Design review of a minibinder against a Vibrio LysR family regulator

The binder covers a largely helical surface on its target, a LysR family transcriptional regulator from Vibrio. Aromatic and aliphatic side chains share this surface with polar and acidic ones, and the 76-residue binder lays two helices and their connecting loop across it.

Target sequence: MENTDFSLIPYFVVMMEDLSISNTAKRFGVSQPAVSKALSRLKETYDDPLFVKTKDGYRPSRFCYDIYPQIKQAYDAFESTFPNKRKFDPSKIDRSFNVACIR

Starting binder: HSREEAEKLIEKELEKFRKRWLKEANKAFRERVKRAKKGGKSRAASLALMRFVVDSFAQYVKEYNELKAKLEAKLN

The two are predicted to dock like this:
């Protein structure tokens, strides 16, 4: 079953900024395979490669460049509503949504 | 009770709103993904899904700010 929760959008945003699975994993406190899985789900949902690995690192697709400015702006506004000392934690939100979906 | 207690109640209500809104938005998004798959894969369908994400975040922020202002006005 395909999971396309809003909790995966932060992975897209950070990947666009860092182009690094390792850095993205560090920023969310998750394993690199977990980041790879999140990106695979996003790729399947939007039917686009998103990030293509090359010998020089990851390169965003045209689709990523087309949507990133709007997604970044919307995500930053969303994140700003969280308490000052806490950022949006995709693992917590994902867990909440998964409980609701199990029904 | 105190002003501090009233402020804590506001934050609790805002947290309830965030959780409920995200739950409902994610459910609506999953239904859109199902429809997009039934209609076949296309770039237009993928762009529409991303548009929905952008619009959903914007609507959330608008509703969040409206609720917060309403709750804070009751303190005064």
């Amino acid at each position: 079953m395909e999971n396309t929760d809003f909790s995966l959008i932060p992975y897209f945003v950070v990947m666009m900024e860092d182009l690094s699975i390792s850095n993205t994993a560090k920023r969310f406190g998750v394993s690199q395979p977990a980041v790879s899985k999140a990106l695979s789900r996003l790729k399947e949902t939007y039917d686009d490669p998103l990030f293509v690995k090359t010998k020089d690192g990851y390169r965003p697709s045209r689709f990523c460049y087309d949507i990133y400015p709007q997604i970044k702006q919307a995500y930053d506004a969303f994140e700003s509503t969280f308490p000052n000392k806490r950022k949006f934690d995709p693992s917590k939100i994902d867990r909440s949504f998964n409980v609701a979906c199990i029904r | 009770h105190s002003r501090e207690e009233a402020e804590k109640l506001i934050e609790k209500e805002l947290e309830k709103f965030r959780k409920r809104w995200l739950k409902e938005a994610n459910k609506a998004f999953r239904e859109r993904v199902k429809r997009a798959k039934k209609g076949g894969k296309s770039r237009a369908a993928s762009l529409a899904l991303m548009r929905f994400v952008v619009d959903s975040f914007a609507q959330y922020v608008k509703e969040y700010n409206e609720l917060k202002a309403k709750l804070e006005a009751k303190l005064n």

Every structure and effect described here is a computed prediction, with no experimental test behind it. Each variant is built on the template, meaning the best design so far, and compared with it. Target residues are marked as such, and all others belong to the binder.

1. Introduce p.Phe29Trp + p.Arg30Met + p.Lys37Leu + p.Phe52Leu and what you get is a decline in predicted binding. In the first helix, Phe29 lies against target Thr4, Phe6 and Thr45. The bulkier tryptophan hydrogen-bonds to the target Thr4 backbone but leaves target Thr45, while Leu52 loses touch with target Phe6. New contacts from Met30 to target Asn3 and Thr4 apparently fail to compensate, though no single swap can be blamed.

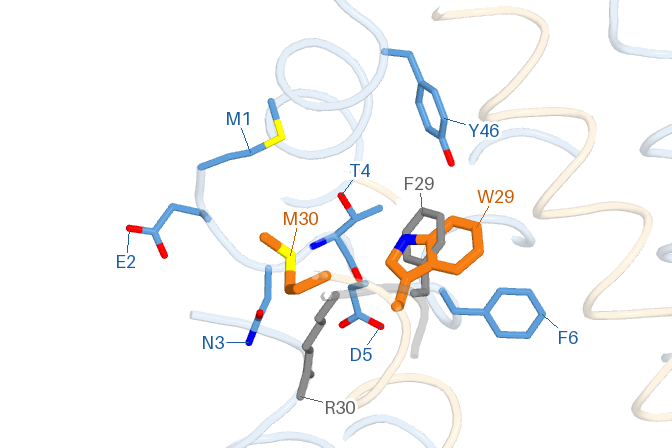
Swaps p.Phe29Trp + p.Arg30Met near target Asn3, Thr4 and Phe6, with old side chains gray, new ones orange and target residues blue. In every panel, a dashed line is a polar contact in that particular model; the text counts only contacts that most of the models share.

2. The p.Phe52Gln variant is weighed against the template, and its predicted binding is judged about equivalent. This second-helix position gives up its contact with target Phe6, while Lys37 gains a hydrogen bond to the target Glu44 backbone. The ring at 52 seems dispensable, but the swap is not kept.

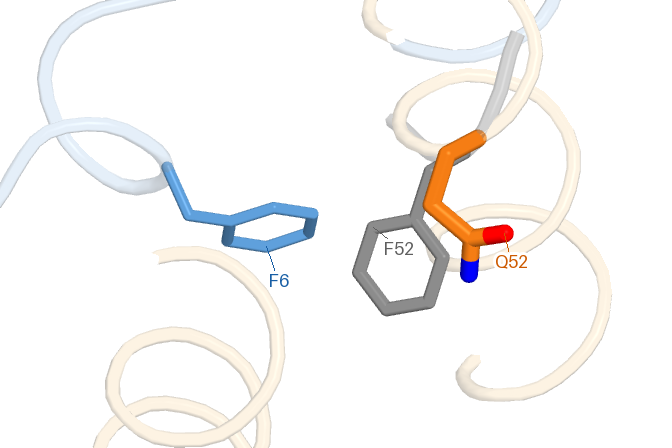
The p.Phe52Gln swap beside target Phe6.

3. The modelled interaction made by the p.Leu47Val variant keeps roughly the strength of the template. Early in the second helix, leucine and valine both rest against target Phe63, so the smaller hydrophobic side chain appears sufficient for that contact. Leu47 stays.

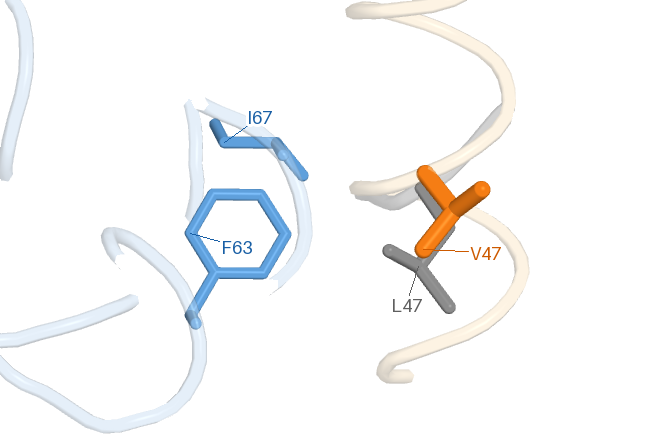
The p.Leu47Val swap near target Phe63 and Ile67.

4. In the p.Arg18Asn variant, the predicted bond with the target is far weaker than in the template. From the first helix, Arg18 lies against target Phe82 and hydrogen-bonds to the target Thr81 backbone. Asparagine keeps the first contact but loses the hydrogen bond, probably because it is too short. Leu22 also parts from target Phe78.

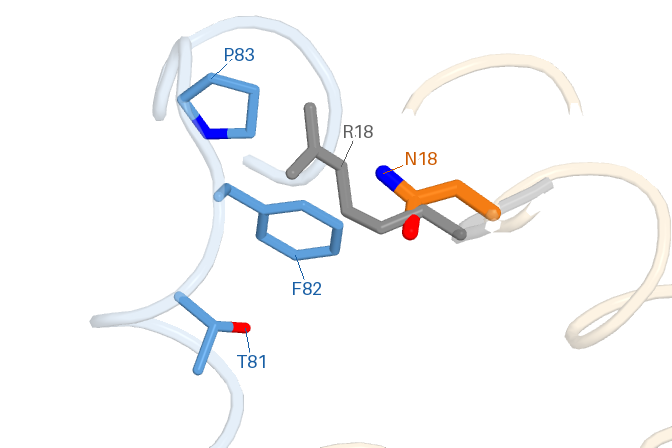
The p.Arg18Asn swap beside target Thr81, Phe82 and Pro83.

5. The p.Met50Phe variant is predicted to bind the target about as well as the template. In the second helix, Met50 meets target Tyr46, Ile67 and Ile71. The ring keeps both isoleucines and trades target Tyr46 for target Gln70, which looks like an even exchange of buried surface. Methionine is retained.

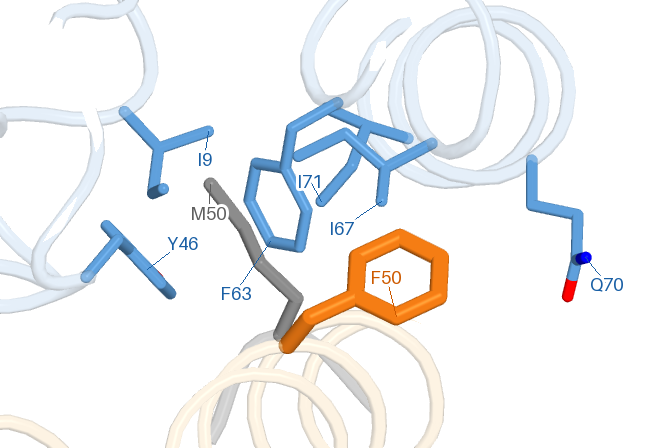
The p.Met50Phe swap among target Tyr46, Ile67, Gln70 and Ile71.

6. Introduce p.Lys41Tyr + p.Arg43Lys + p.Met50Leu + p.Tyr64Thr and the result is a steep decline in computed binding. Tyr41, in the loop, adds contact with target Thr45, and Leu50 keeps methionine's partners. However, Lys43 drops arginine's salt bridge to target Asp66, and Thr64 loses tyrosine's hydrogen bond to the target Thr81 backbone. These polar losses may outweigh the added packing.

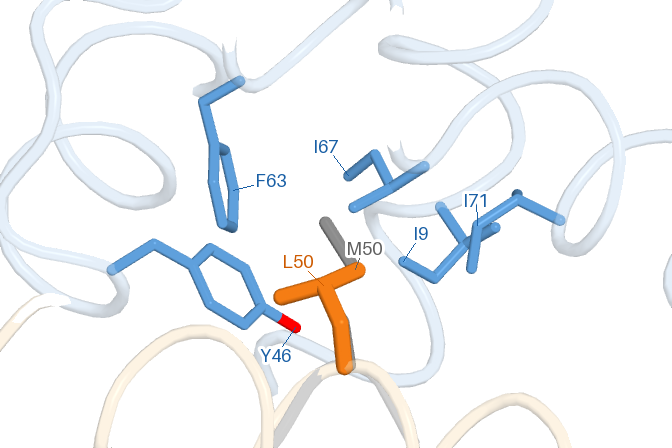
The p.Met50Leu swap among target Tyr46, Phe63, Ile67 and Ile71.

7. Set against the template, the p.Arg18Gln variant is judged better in predicted binding. Glutamine, one methylene longer than asparagine, preserves both the backbone hydrogen bond to target Thr81 and the contact with target Phe82. It also hydrogen-bonds to target Arg86, which now touches Glu15 and forms a salt bridge with Glu11. Removing a positive charge plausibly lets that target arginine approach. This variant becomes the template.

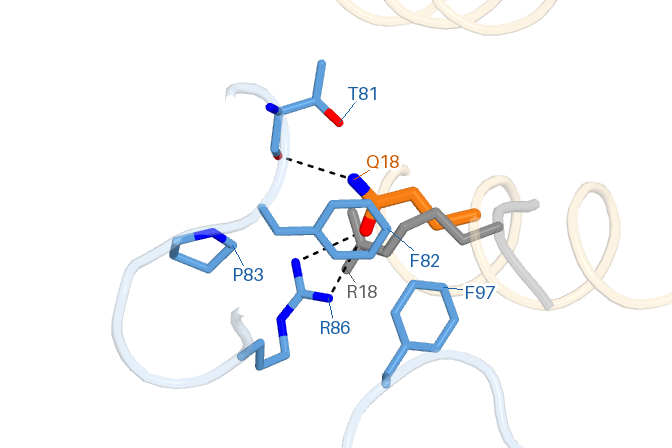
The p.Arg18Gln swap near target Thr81, Phe82 and Arg86.

8. The interaction made by the p.Glu11Leu + p.Ser42Glu + p.Ser46His + p.Leu47Phe variant loses much of its predicted strength against the template. His46 adds contact with target Asp47, and Phe47 with target Asp66 and Ile67. Leu11 cannot form a salt bridge, however, and the links from Glu15 and Gln18 to target Arg86 vanish too. Glu42 may also be repelled by target Asp47.

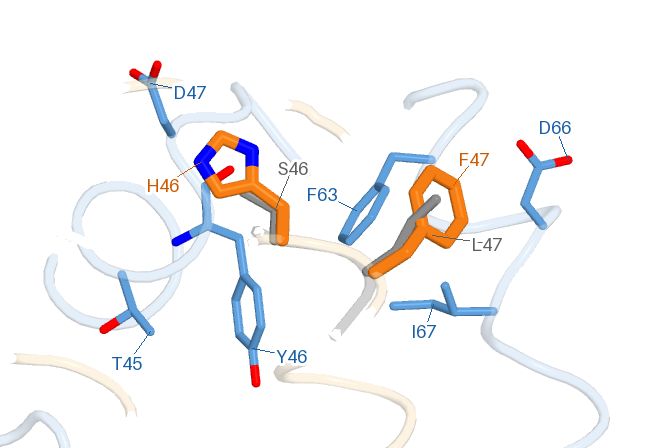
Swaps p.Ser46His + p.Leu47Phe near target Tyr46, Asp47, Phe63 and Asp66.

9. The p.Leu22Met + p.Ser42Lys + p.Phe57Val + p.Tyr60His variant is expected to bind far worse than the template. In the second helix, Phe57 sits among target Phe6, Ile9, Ala74, Tyr75 and Phe78, whereas valine reaches only target Ala74 and Phe78. His60 lets go of target Thr81, Met22 leaves target Phe78, and the links to target Arg86 break. A salt bridge from Lys42 to target Asp47 seems too little to offset this.

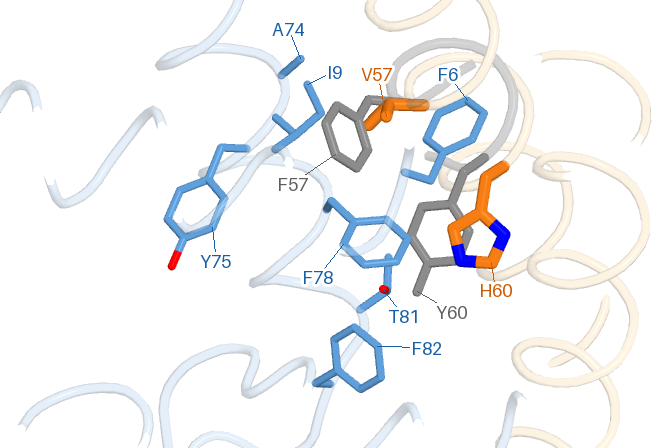
Swaps p.Phe57Val + p.Tyr60His facing target Phe6, Ala74, Phe78 and Thr81.

10. With p.Glu15Met, the design is predicted to bind about as well as the template. Glu15, in the first helix, leans on target Arg86. Methionine only grazes it, and the Glu11 salt bridge disappears too, suggesting that neither contact contributes much. The template is unchanged.

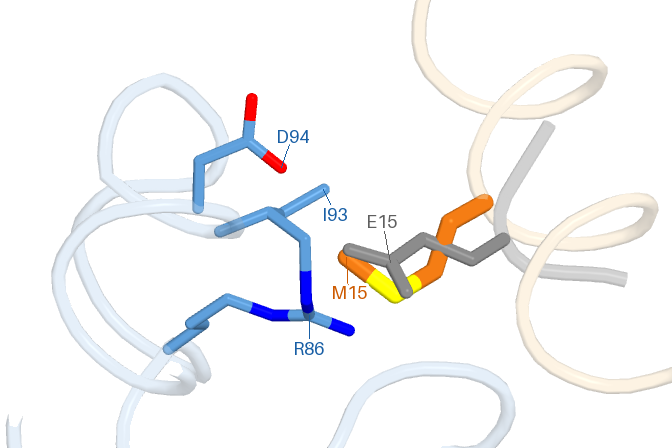
The p.Glu15Met swap near target Arg86, Ile93 and Asp94.

11. Introduce p.Phe57His and predicted binding declines. Histidine still meets target Phe6, Ala74 and Phe78 but no longer reaches target Ile9 or Tyr75, the same partners valine lost. This isolated swap suggests that a smaller, more polar ring suits the hydrophobic pocket poorly.

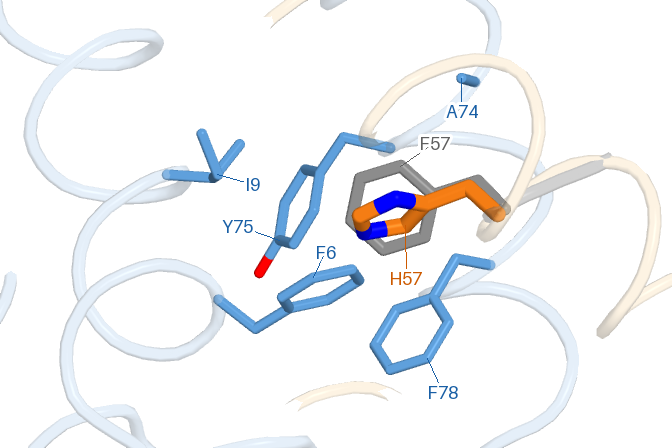
The p.Phe57His swap among target Phe6, Ile9, Ala74, Tyr75 and Phe78.

12. The p.Phe29Met + p.Arg43Phe + p.Met50Arg + p.Tyr60Asp variant is compared with the template, and its computed binding is judged far worse. Met29 retains only target Asp5, and Phe43 cannot form the salt bridge to target Asp66. Arg50 hydrogen-bonds to target Gln70 but abandons target Ile9, Tyr46 and Phe63, while Asp60 loses target Thr81. Placing charges against hydrophobic surface is a likely part of the cost.

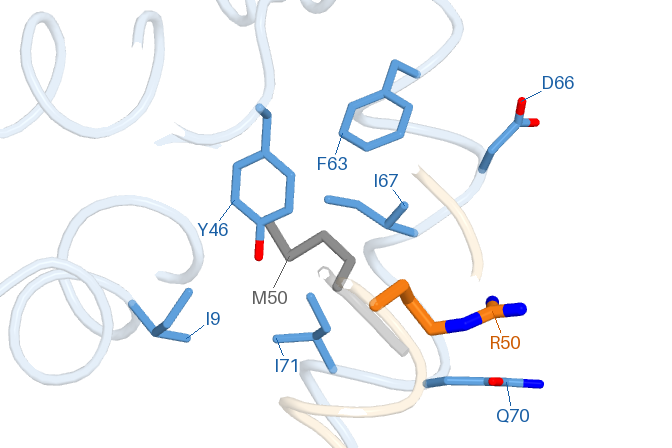
The p.Met50Arg swap among target Ile9, Tyr46, Phe63 and Gln70.

13. The modelled interaction of the p.Gln18Val + p.Ser42Lys + p.Leu49Tyr + p.Met50Tyr variant weakens sharply against the template. Lys42 pairs with target Asp47, Tyr49 adds target Thr45, and Tyr50 has the same partners as the tolerated phenylalanine. Val18, short and nonpolar, loses target Thr81, Phe82 and Arg86 altogether. That makes it the leading suspect, although the Tyr50 hydroxyl could also be costly.

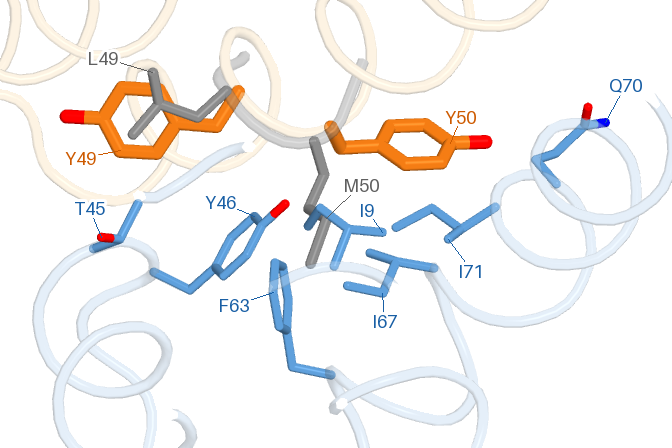
Swaps p.Leu49Tyr + p.Met50Tyr near target Thr45, Tyr46, Ile67 and Gln70.

14. In the p.Glu11Asp variant, the predicted bond with the target is about as strong as in the template. The shorter acid, in the first helix, keeps the salt bridge to target Arg86 and adds one to target Lys85. Such pairs may earn little because water competes for the charges. Glu11 stays.

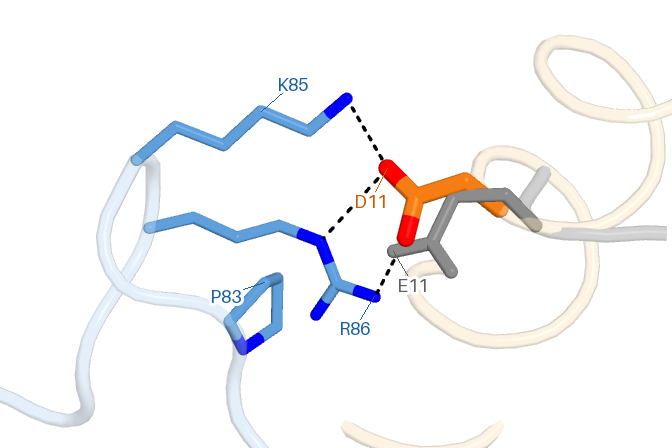
The p.Glu11Asp swap beside target Lys85 and Arg86.

15. The p.Tyr64Leu variant is predicted to bind far worse than the template. Late in the second helix, leucine still touches target Thr81 but has no hydroxyl to bond with its backbone. Gln18 also loses target Arg86, and Leu22 loses target Phe78. The tyrosine's hydrogen bond, also absent with threonine, appears to steady this end of the interface.

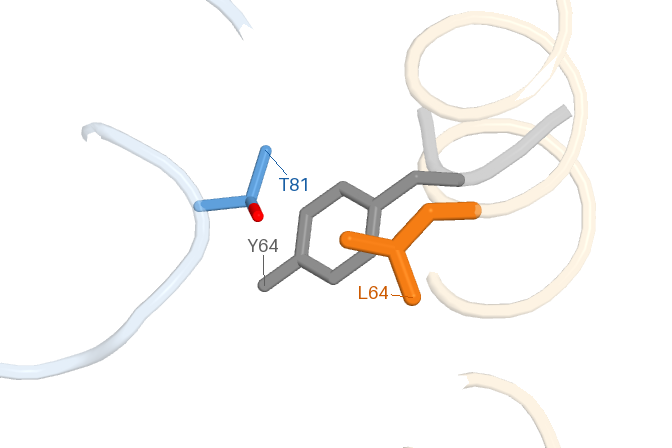
The p.Tyr64Leu swap beside target Thr81.

16. Introduce p.Glu15Asp + p.Gln18Leu + p.Lys41Glu + p.Ser56Pro and what follows is a large drop in expected binding. Leu18 lies against target Phe78 and Phe82 but forfeits glutamine's hydrogen bonds. Asp15 leaves target Arg86, and Glu41 leaves the like-charged target Asp47. Pro56 still touches target Phe6, yet may strain the second helix. These possible costs cannot be separated.

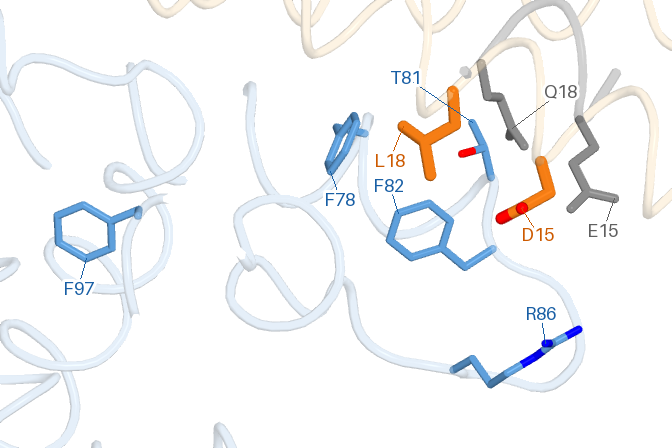
Swaps p.Glu15Asp + p.Gln18Leu near target Phe78, Thr81, Phe82 and Arg86.

17. Weighed against the template, the p.Gln18Arg + p.Lys41Met + p.Leu47Tyr + p.Tyr60Phe variant is judged better in predicted binding. Where Leu47 meets only target Phe63, tyrosine also covers target Asp66 and Ile67 and hydrogen-bonds to the aspartate. Met41 stays against target Asp47, and Phe60 stays against target Phe78 and Thr81 without tyrosine's hydrogen bond. The restored Arg18 holds the target Thr81 backbone, though the links to target Arg86 go. Tyr47 is a plausible contributor, but no variant isolates it. All four swaps enter the template.

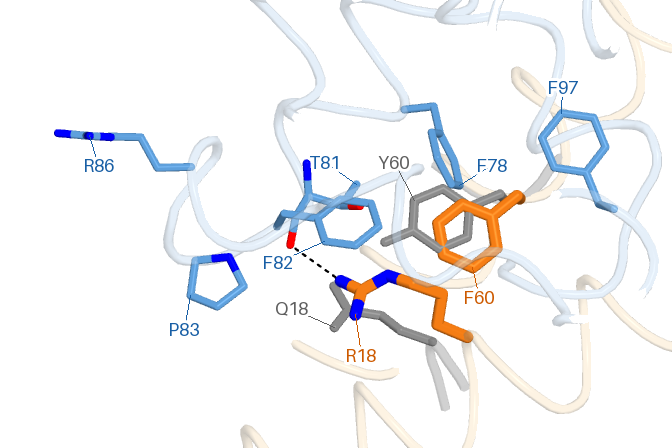
Swaps p.Gln18Arg + p.Tyr60Phe near target Phe78, Thr81, Phe82 and Arg86.

18. The interaction made by the p.Leu22Tyr + p.Ala25Glu + p.Phe29His + p.Val54Ile variant loses predicted strength against the template. Position 22 moves from target Met1 and Phe78 to target Ser7 and Ile93. Glu25 sets a charge against target Phe6, and His29 hydrogen-bonds to target Tyr46 but loses target Asp5 and Thr45. Ile54 keeps valine's partners, so the more polar face of the first helix is the likelier cause.

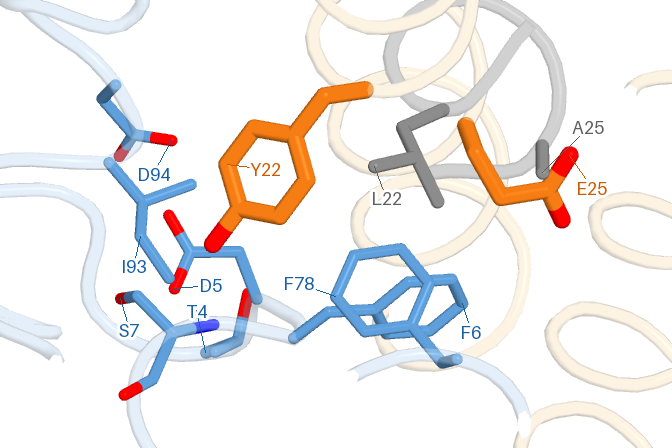
Swaps p.Leu22Tyr + p.Ala25Glu near target Phe6, Ser7, Phe78 and Ile93.

19. In the p.Arg51Ser variant, the computed bond with the target is about as strong as in the template. Serine gives up the hydrogen bond that Arg51 makes from the second helix to target Gln70, apparently at little cost. The swap is not carried forward.

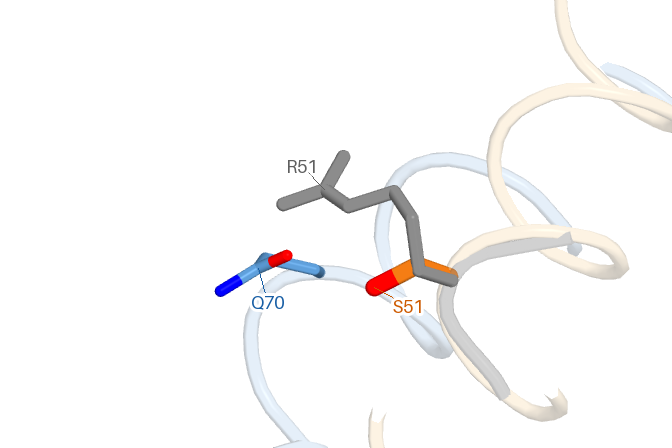
The p.Arg51Ser swap beside target Gln70.

The best design overall is variant 17, which is predicted to bind far better than the starting binder and has a confidently modelled interface. Because position 18 returns to arginine, the net change is p.Lys41Met + p.Leu47Tyr + p.Tyr60Phe.

Final binder: HSREEAEKLIEKELEKFRKRWLKEANKAFRERVKRAKKGGMSRAASYALMRFVVDSFAQFVKEYNELKAKLEAKLN

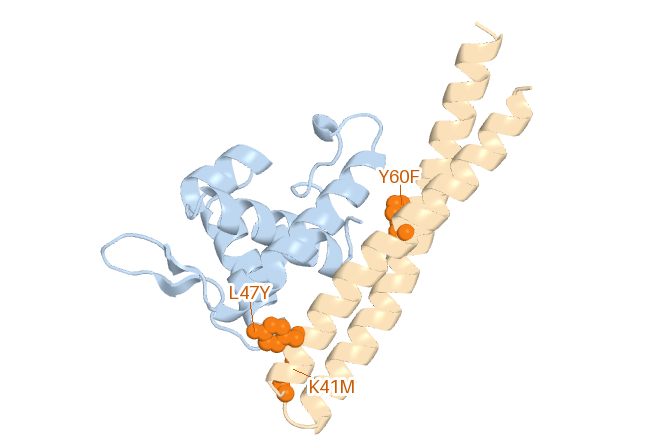
The whole final complex, with the target pale blue, the binder pale orange and the side chains that differ from the start as orange spheres.

The predictions favor a hydrophobic core secured by well-placed hydrogen bonds. The clearest preferences, each backed by a single swap, are phenylalanine at 57 for the pocket lined by target Phe6, Ile9 and Tyr75, tyrosine at 64, and a long hydrogen-bond donor such as glutamine or arginine at 18. Positions 18 and 64 both reach the target Thr81 backbone. Position 50 accepts methionine or phenylalanine against target Ile67 and Ile71.

With less certainty, since the evidence comes from combined swaps, the predictions favor Leu22 and Phe60 against target Phe78, Phe29 against target Phe6, Met41 by target Asp47, and Tyr47 across target Phe63 and Asp66. Positions 11, 15, 51 and 52 each tolerate the single swap tried. The models disfavor short or nonpolar side chains at 18, loss of the tyrosine at 64 and smaller or more polar residues at 57, and probably also charges at 25, 50 or 60, where they face hydrophobic target surface.